The target is cold shock-like protein CspA from Nitrosomonadales.

Target sequence (its residues carry no prefix): MTTGTVKWFNDSKGFGFITPDNGSEDLFAHFSAINMNGFKTLTEGQKVTFEVIQGPKGKQASNIRSA

Starting antibody Fv (heavy chain H: and light chain L:, each numbered sequentially): VH: QVQLVQSGAEVKKPGSSVKVSCKASGGTLDFTVVGWVRQAPGQGLEWVGSVYPNRGTTNYARKFQGRVTITADKSSNIAYMELTSLRFEDTAVYYCARDDLELTIKRQKKNLDVLVVWGQGTTVTVSS VL: QSALTQPPSASGSPGQSVTISCTGTYNDFGDDGSVSWYQQHAGKVPKLMIFEVNERLSGVPDRFSGSKSGNTASLTVSGLQAEDEADYYCSSFNNKLLKFVFGGGTKLTVL

Folding the sequences together gives this model.
Amino acid sequence: MTTGTVKWFNDSKGFGFITPDNGSEDLFAHFSAINMNGFKTLTEGQKVTFEVIQGPKGKQASNIRSA
Amino acid sequence: QVQLVQSGAEVKKPGSSVKVSCKASGGTLDFTVVGWVRQAPGQGLEWVGSVYPNRGTTNYARKFQGRVTITADKSSNIAYMELTSLRFEDTAVYYCARDDLELTIKRQKKNLDVLVVWGQGTTVTVSS
Amino acid sequence: QSALTQPPSASGSPGQSVTISCTGTYNDFGDDGSVSWYQQHAGKVPKLMIFEVNERLSGVPDRFSGSKSGNTASLTVSGLQAEDEADYYCSSFNNKLLKFVFGGGTKLTVL
């Protein structure tokens, strides 16, 4: 369980980046990894919790929830 | 490397429709924009429209609005462009093209939409 | 019908420099002022050379450079070589409308 802040999110392409609070590198965030009902999106500056997994494009966030 | 492979040449009559396919291989259409650009004989490049496969968002040049439908099937990694009510002036090579995810990640810019990878083109000839 | 204006032709001798202009309105380039340049040899598919005004794609020789001043972008080809003979297109992307615009193209002849 890791916390961080959304750096940016492009709704049209369905991805963005999260800056972890623990100082590790920014993480790729795909819209399908967002744990919410309805249209899955993130807002720049939003506080989130997530898990770090190894994805096809390197490390990425999973199970992303609002903090 | 991602490659875009397009369907073969088409000969069509005026008033008919054409649907051109664009398959991504060696990678995915996810996280990208796929644009369609045409080039009439001896003419320049002309943007027809685009789709964002993950969300299904489409944008069309005003000239083609109402005649073009661009779609993407993420499960098969194929994008399509359908152009209806064909005219003689629609005779052209139709290219699909997309941005490059690695470039977007490297630049880390929210809005970096650049047509990096190009298909081989599909010749559409409209003649009676 | 393109929104971006390019000269229809340009020429230079081997070893010289040639600059190709690309003019639009302030709205054509969007808020970011982003410009891309494509090279197309006869019978070939277009190839991206420059993006974001002045960034070369990997593998593009450094004799290709881009710049922009106001609503006019420029592609400069220095140290001109025979293989540079091609058509060159500028383009912009409007990130609010999510639309691309191309220039009319410039045929570069190496004399």
């Amino acid at each position: 369980m890791t916390t961080g802040t959304v750096k940016w999110f492009n709704d049209s392409k369905g991805f963005g980046f999260i800056t972890p609070d623990n100082g590790s590198e920014d993480l790729f965030a795909h819209f399908s990894a967002i744990n919410m009902n309805g249209f899955k999106t993130l807002t720049e500056g939003q506080k989130v919790t997530f898990e770090v997994i190894q994805g096809p494009k390197g490390k990425q966030a999973s199970n992303i929830r609002s903090a | 490397q991602v490659q875009l492979v397009q369907s073969g040449a088409e000969v069509k009559k005026p008033g008919s429709s054409v649907k051109v396919s664009c398959k991504a291989s060696g990678g995915t259409l996810d996280f990208t924009v796929v644009g369609w650009v045409r080039q009439a004989p001896g003419q320049g490049l002309e943007w027809v429209g685009s789709v964002y496969p993950n969300r299904g968002t489409t944008n069309y040049a005003r000239k083609f609005q109402g005649r073009v439908t661009i779609t993407a099937d993420k499960s098969s990694n194929i994008a399509y462009m359908e152009l209806t009510s064909l005219r003689f002036e629609d005779t052209a090579v139709y290219y699909c093209a997309r941005d490059d995810l690695e470039l977007t990640i490297k630049r880390q810019k929210k809005n970096l939409d650049v047509l990096v990878v190009w298909g081989q083109g599909t010749t559409v000839t409209v003649s009676s | 019908q393109s929104a971006l204006t390019q000269p229809p032709s340009a020429s230079g001798s081997p070893g010289q420099s040639v600059t190709i202009s690309c003019t639009g309105t302030y709205n054509d380039f969007g808020d970011d002022g982003s410009v891309s340049w494509y090279q197309q040899h006869a019978g070939k598919v277009p190839k991206l050379m420059i993006f974001e005004v002045n960034e070369r794609l990997s593998g593009v020789p450094d004799r290709f450079s881009g710049s922009k001043s106001g609503n006019t972008a420029s592609l400069t080809v220095s140290g001109l070589q025979a293989e540079d003979e091609a058509d060159y297109y500028c383009s912009s992307f409007n990130n609010k409308l999510l639309k691309f615009v191309f220039g009319g193209g410039t045929k570069l002849t190496v004399l």

All structures and outcomes here are computed predictions, and none has been measured.

Round 1. Is there any binding benefit from H:F31D with H:Y52L?

Result: None, the pair is a large predicted liability. In the starting design, H:Phe31 rests against the target's Phe15, Phe28 and His30, and H:Tyr52 against Ser12 and Lys13. Without these two rings the antibody cannot be placed reliably, so there are no new contacts to interpret.

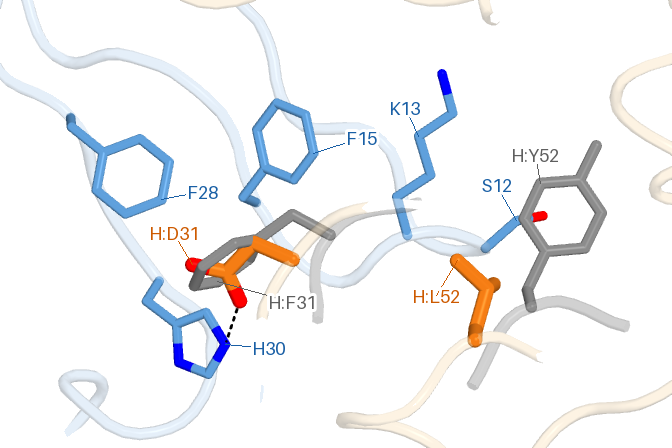
H:F31D and H:Y52L near Ser12, Lys13, Phe15, Phe28 and His30, with old side chains gray, new ones orange and target residues blue. Throughout, dashed lines are the polar contacts of just the one model drawn; the description keeps to bonds found in a majority of the models.

Round 2. Is H:Y52D with H:K110V a gain or a loss for binding?

Result: A large predicted loss. The H:Tyr52 ring goes again, this time with H:Lys110, which lies against Trp8 and hydrogen bonds to Asn10 through its backbone. The binding geometry is again uncertain, casting suspicion on the shared position, H:52.

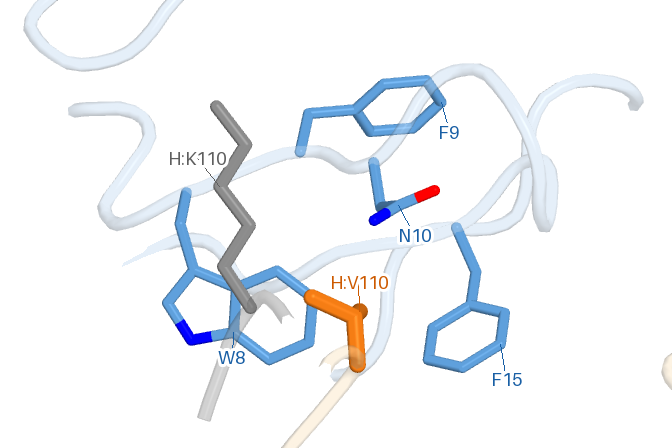
H:K110V beside target Trp8, Phe9 and Asn10.

Round 3. Do H:N54M and H:D99E make this a weaker binder?

Result: No, predicted binding is about unchanged. H:Met54 gives up a hydrogen bond to the Lys13 backbone but leans on that residue and still meets the target's Phe31. H:Glu99 preserves the negative charge and the salt bridge to Lys13. Neither swap is kept.

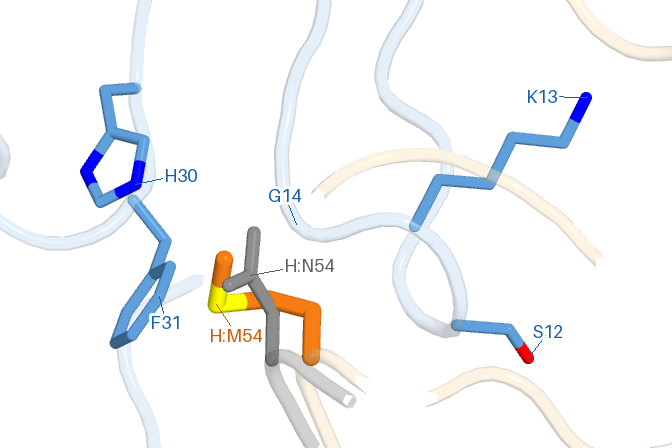
H:N54M among target Lys13, Gly14 and Phe31.

Round 4. Is the variant with H:D99E and H:T104Q a stronger binder than the best design so far?

Result: No, it is predicted to be equivalent. H:Glu99 again pairs with Lys13, while H:Gln104 trades threonine's contact with Phe15 for a hydrogen bond to Lys13. Gain and loss may cancel, and the starting design stays.

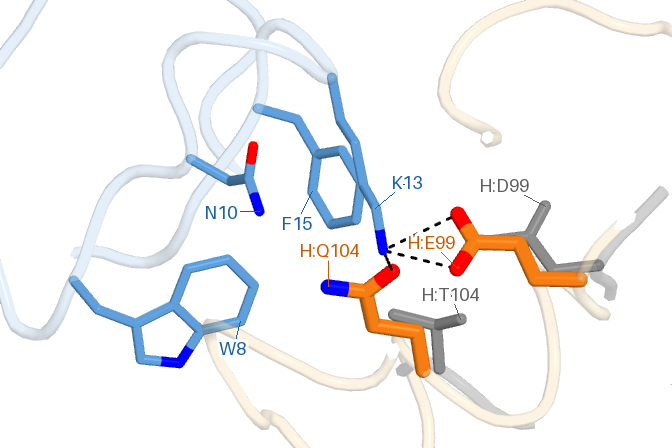
H:T104Q and H:D99E with target Lys13 and Phe15.

Round 5. Before H:L101I and H:I105L go on an order sheet, do they hurt binding?

Result: No, they are essentially neutral in the prediction. H:Ile101 loses leucine's hold on Phe15 and Lys57, while H:Leu105 shifts from Phe17 to Phe28 and Lys57. This aromatic surface seems to tolerate some reshuffling of greasy side chains. Both swaps are set aside.

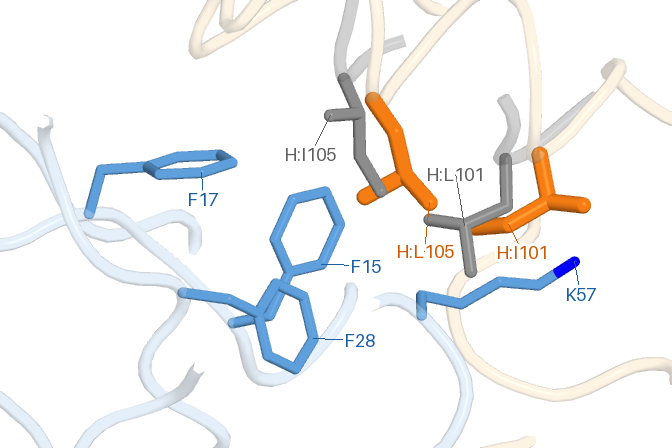
H:I105L and H:L101I near target Phe15, Phe17, Phe28 and Lys57.

Round 6. Does binding benefit from H:T104L with H:D113I?

Result: No, they are a predicted liability. Isoleucine replaces the salt bridge between H:Asp113 and Lys13 with simple packing. H:Leu104 also meets Lys13 instead of Phe15, and H:Leu101 loses Phe15 too. Crowding a charged lysine with hydrocarbon is plausibly unfavorable.

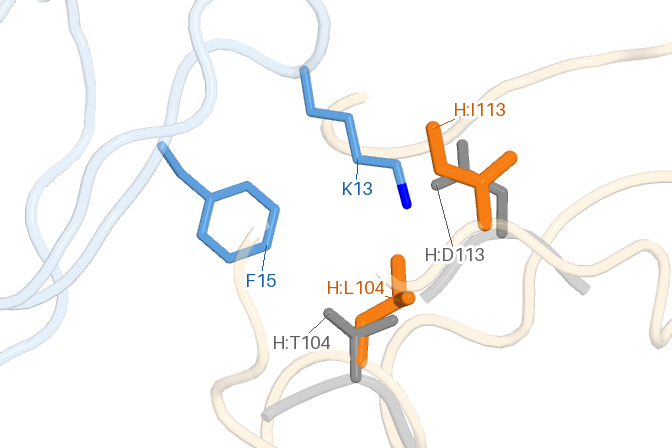
H:T104L and H:D113I beside target Lys13 and Phe15.

Round 7. Would you call H:D99H with H:I105L a gain or a loss?

Result: Seemingly neither, a computed wash. H:Leu105 keeps the Phe17 contact, but H:His99 drops the salt bridge to Lys13, suggesting that this bridge is dispensable. Further along the loop, H:Lys109 picks up Trp8 and Phe17 as its neighbors lose contacts. The starting design remains.

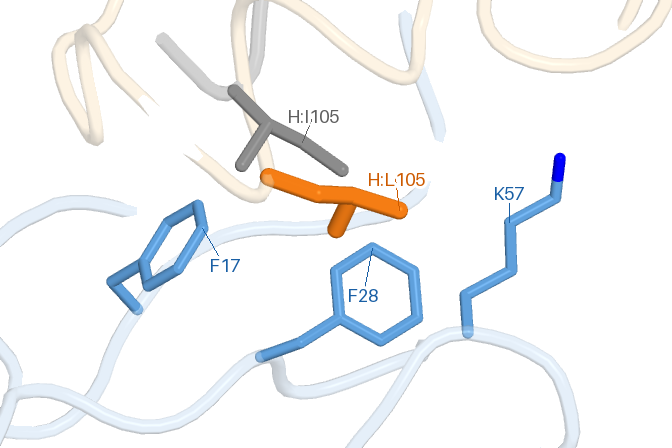
H:I105L with target Phe17, Phe28 and Lys57.

Round 8. Do H:Q108E and L:N95R weaken binding?

Result: No, modelled binding holds about level. H:Gln108 hydrogen bonds to Lys7 and Trp8 and touches Phe17, whereas glutamate only grazes the first two. Position L:95 has no stable contact either way. H:Lys110 gains a salt bridge to Glu44 as H:Asp113 loses its own to Lys13, perhaps an even trade. Neither swap is kept.

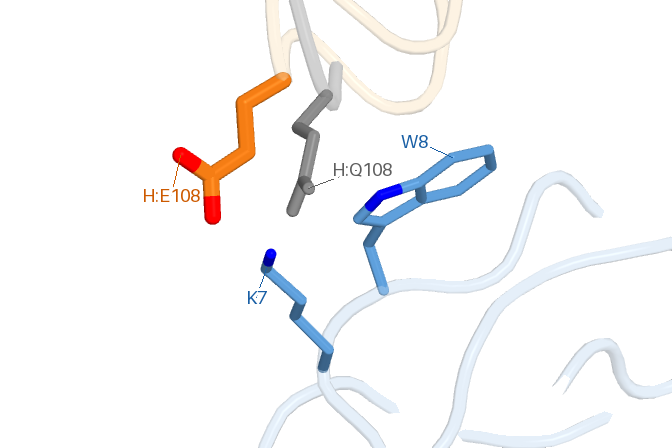
H:Q108E near target Lys7 and Trp8, with the old binder laid onto the new pose.

Round 9. Do H:R55Y and H:L101M give a stronger binder than the best design so far?

Result: Yes, it is predicted to be stronger. H:Tyr55 keeps arginine's hydrogen bond to the Lys40 backbone, loses the one to Asp11, and spreads its ring against the target's Asp11, Ser12, Gly14, Phe31 and Phe39. Flexible H:Met101 retains Phe15 and reaches Phe28 in place of Lys57. Either could improve the fit, and both are carried forward.

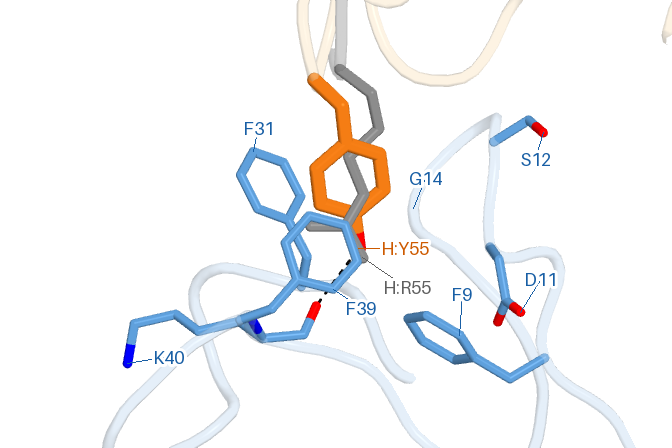
H:R55Y among target Asp11, Ser12, Gly14, Phe31, Phe39 and Lys40.

Round 10. Any binding benefit from H:T32A with H:D113W?

Result: None, and the predicted cost is large. H:Thr32 only brushes Lys13, so alanine gives up little direct contact. H:Trp113 lies against Ser12 and Lys13 without a salt bridge, and H:Tyr52 loses its Lys13 contact. Lost charge and added bulk may both contribute.

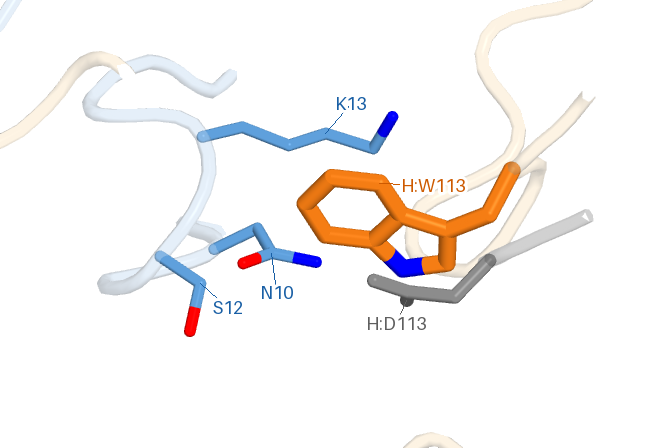
H:D113W beside target Asn10, Ser12 and Lys13.

Round 11. Is H:Y52G with H:T104I a gain or a loss?

Result: A heavy loss, as modelled. Glycine removes the ring that meets Ser12 and Lys13, and isoleucine replaces the threonine on Phe15. No dependable complex emerges, as in both earlier replacements of H:Tyr52, although a second swap accompanies each.

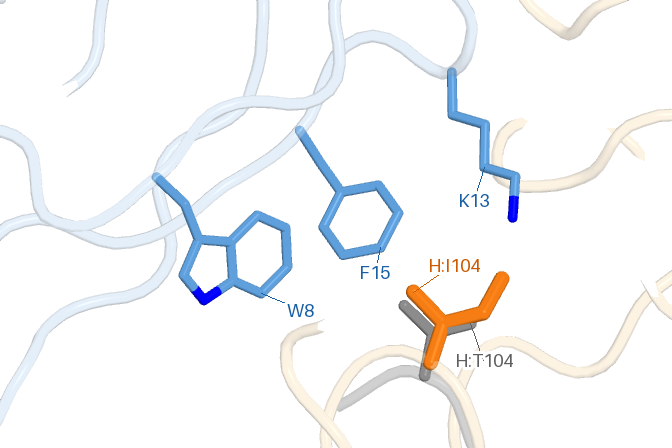
H:T104I near target Trp8, Lys13 and Phe15, with the variant laid onto the earlier design's pose.

Round 12. Do H:T32G and H:N111Y make the antibody a weaker binder?

Result: Yes, it is expected to be weaker. Before and after, these positions merely skim Lys13 and Asn10 respectively, so their own contacts do not explain the drop. The effect may be indirect, since H:Phe31 loses the target's Gly14 and Phe31, and H:Ile105 moves from Phe17 to Phe28.

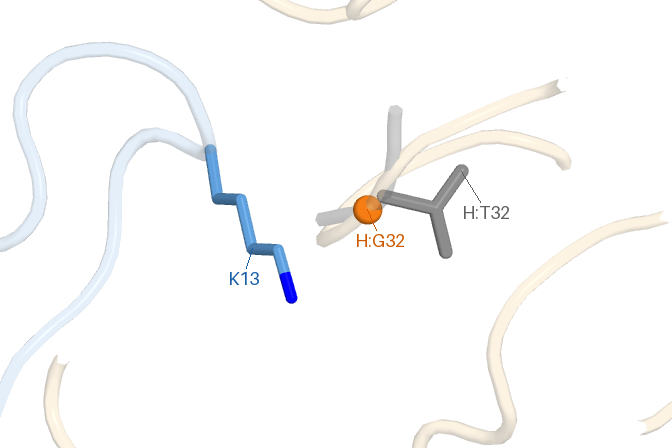
H:T32G beside target Lys13.

Round 13. Does the variant with H:F31S and H:Y55L bind more strongly than the best design so far?

Result: No, predicted binding is weaker. H:Ser31 stays on Phe15 and hydrogen bonds to His30 and the Lys13 backbone. H:Leu55, however, hardly reaches Asp11 and Ser12, giving up tyrosine's broad packing and its bond to Lys40. That looks the likelier cause.

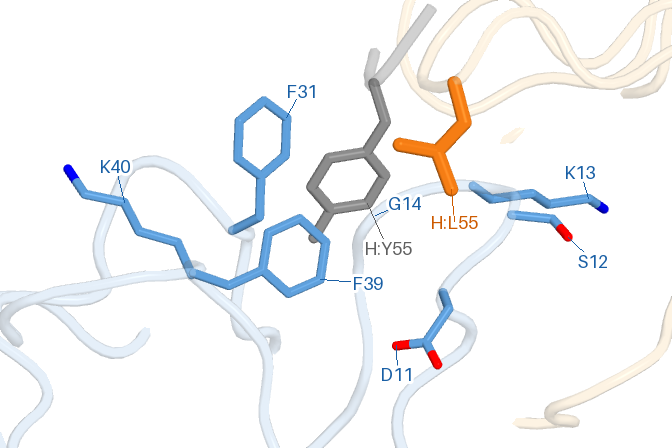
H:Y55L near target Asp11, Ser12, Phe31 and Lys40.

Round 14. Before ordering H:F31V with L:L98G, should we expect binding to suffer?

Result: Yes, it suffers in the prediction. H:Phe31 sits against the target's Gly14, Phe15, His30 and Phe31, while the shorter valine makes only glancing contacts and has no polar group to compensate. L:Gly98 loses a faint touch on Ser12. H:Met101 and H:Ile105 also come away from Phe15 and Phe17.

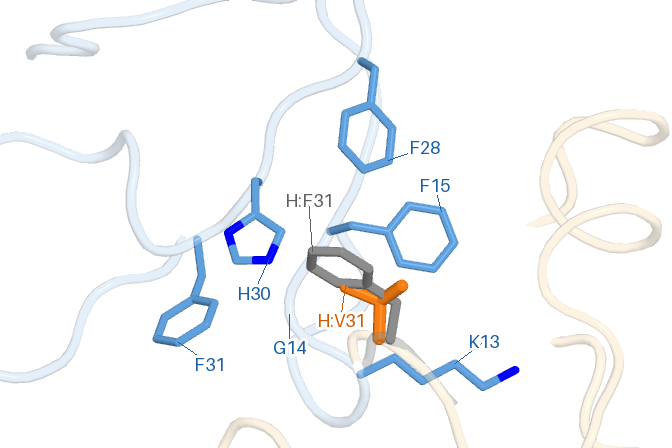
H:F31V with target Gly14, Phe15, His30 and Phe31.

Round 15. Is there a binding benefit from H:Y55F with H:I105E?

Result: None, they are a major predicted liability. Lacking the hydroxyl, H:Phe55 loses the bond to the Lys40 backbone, along with contacts to Ser12 and Phe39. H:Glu105 still meets Phe17 and adds Phe28, but a charge probably sits poorly against these nonpolar rings. Either swap could be responsible.

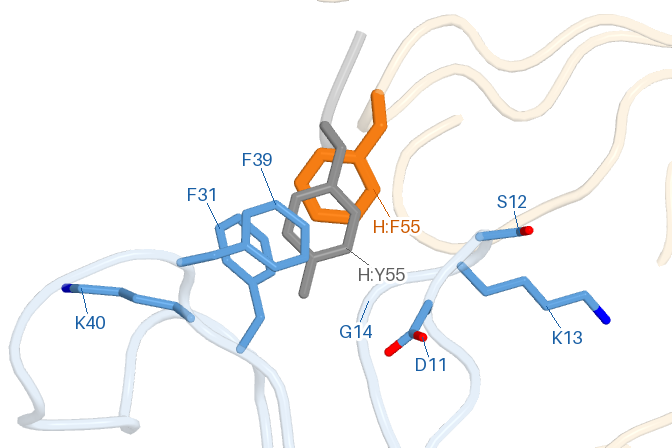
H:Y55F among target Asp11, Gly14, Phe31 and Lys40.

Round 16. Do H:F31W and H:I105A add up to a gain or a loss?

Result: A large computed loss. H:Trp31 keeps Phe15 and His30 and exchanges the target's Gly14 and Phe31 for Phe28. H:Ala105 appears too short to reach Phe17 as isoleucine does. That missing hydrophobic contact may matter, though tryptophan's bulk cannot be excluded.

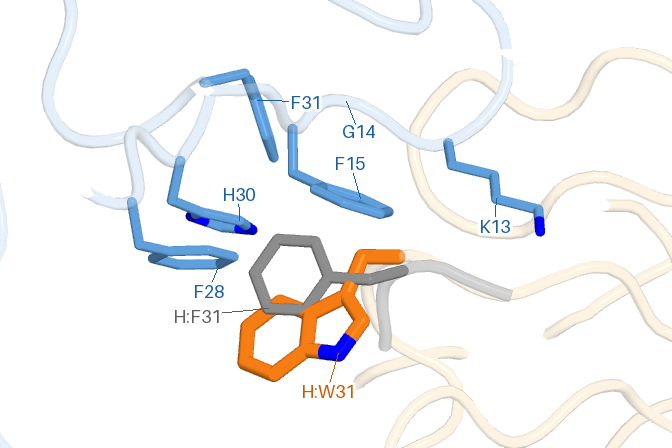
H:F31W beside target Phe15, Phe28 and His30.

Round 17. Do H:Y55Q and H:Q108K weaken the binder?

Result: Yes, it is predicted to be far weaker. H:Gln55 offers only a hydrogen bond to the Asp11 backbone in place of tyrosine's wide footprint. H:Lys108 stays near Trp8 and Phe17 but loses the bond to Lys7, itself positively charged. Losing that bond is tolerated in round 8, which points more toward H:55.

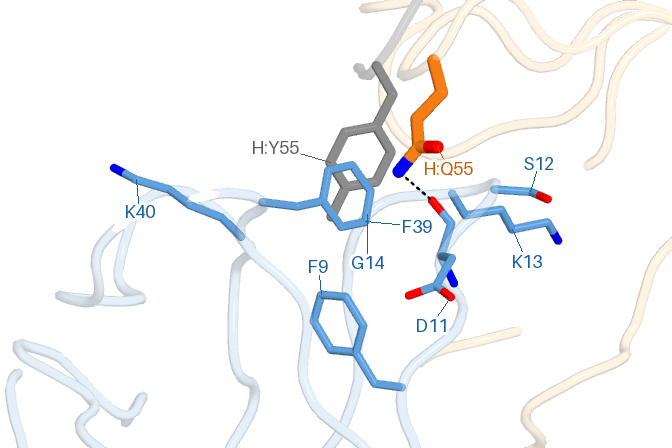
H:Y55Q near target Asp11, Ser12, Phe39 and Lys40.

Round 18. Is the variant with H:F31N and H:T104Q a stronger binder than the best design so far?

Result: Yes, modelled binding is stronger, and both swaps are kept. H:Asn31 holds on to Phe15 and hydrogen bonds to His30, as its neighbor H:Asp30 now does. H:Gln104 bonds to Lys13 and, unlike in the neutral round 4, also retains Phe15. Adding polar bonds while keeping Phe15 covered may explain the gain, but neither swap can take sole credit.

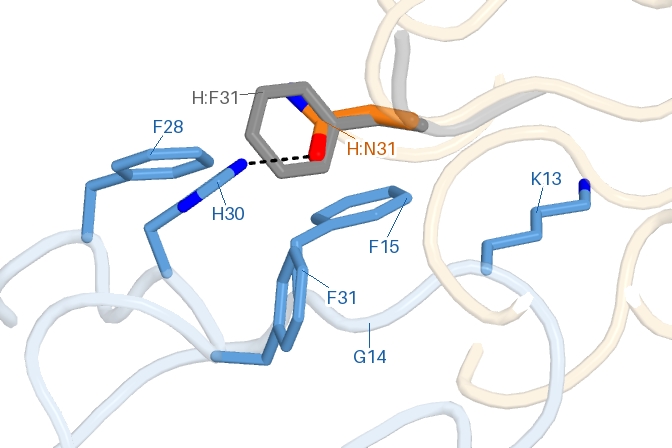
H:F31N with target Lys13, Phe15 and His30.

The best design overall carries H:F31N, H:R55Y, H:L101M and H:T104Q. It has a confidently modelled interface and is predicted to bind far better than the starting antibody.

Final sequence: VH: QVQLVQSGAEVKKPGSSVKVSCKASGGTLDNTVVGWVRQAPGQGLEWVGSVYPNYGTTNYARKFQGRVTITADKSSNIAYMELTSLRFEDTAVYYCARDDMELQIKRQKKNLDVLVVWGQGTTVTVSS VL: QSALTQPPSASGSPGQSVTISCTGTYNDFGDDGSVSWYQQHAGKVPKLMIFEVNERLSGVPDRFSGSKSGNTASLTVSGLQAEDEADYYCSSFNNKLLKFVFGGGTKLTVL

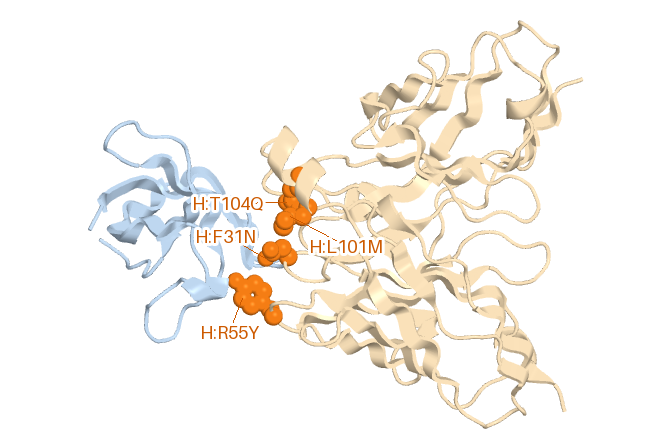
The whole final complex, with the target pale blue, the binder pale orange and the side chains that differ from the start as orange spheres.

So what does CspA want from a binder? Because the swaps come in pairs, lessons about single positions are inferences. The predictions favor a heavy chain that covers the target's exposed aromatic rings and supplies polar partners to Lys13 and His30.

Around the loop from Asp11 to Gly14, they favor tyrosine at both H:52 and H:55, the latter combining broad packing with a hydrogen bond to the Lys40 backbone. Lys13 is well served by acidic H:Asp113 and polar H:Gln104, while its other acidic partner, H:Asp99, seems replaceable. Over Phe15 and Phe17, medium-sized hydrophobic side chains fare well, such as methionine at H:101 and isoleucine or leucine at H:105. Position H:31 need not be aromatic, since asparagine can touch Phe15 while bonding to His30. H:Gln108 and H:Lys110 cover the Trp8 edge, where some rearrangement is tolerated.

The predictions argue against removing either tyrosine, putting a greasy or bulky residue at H:113, and making H:105 tiny or acidic. They also counsel care in shrinking H:Thr32, which scarcely meets the target yet is changed only in variants that fare worse.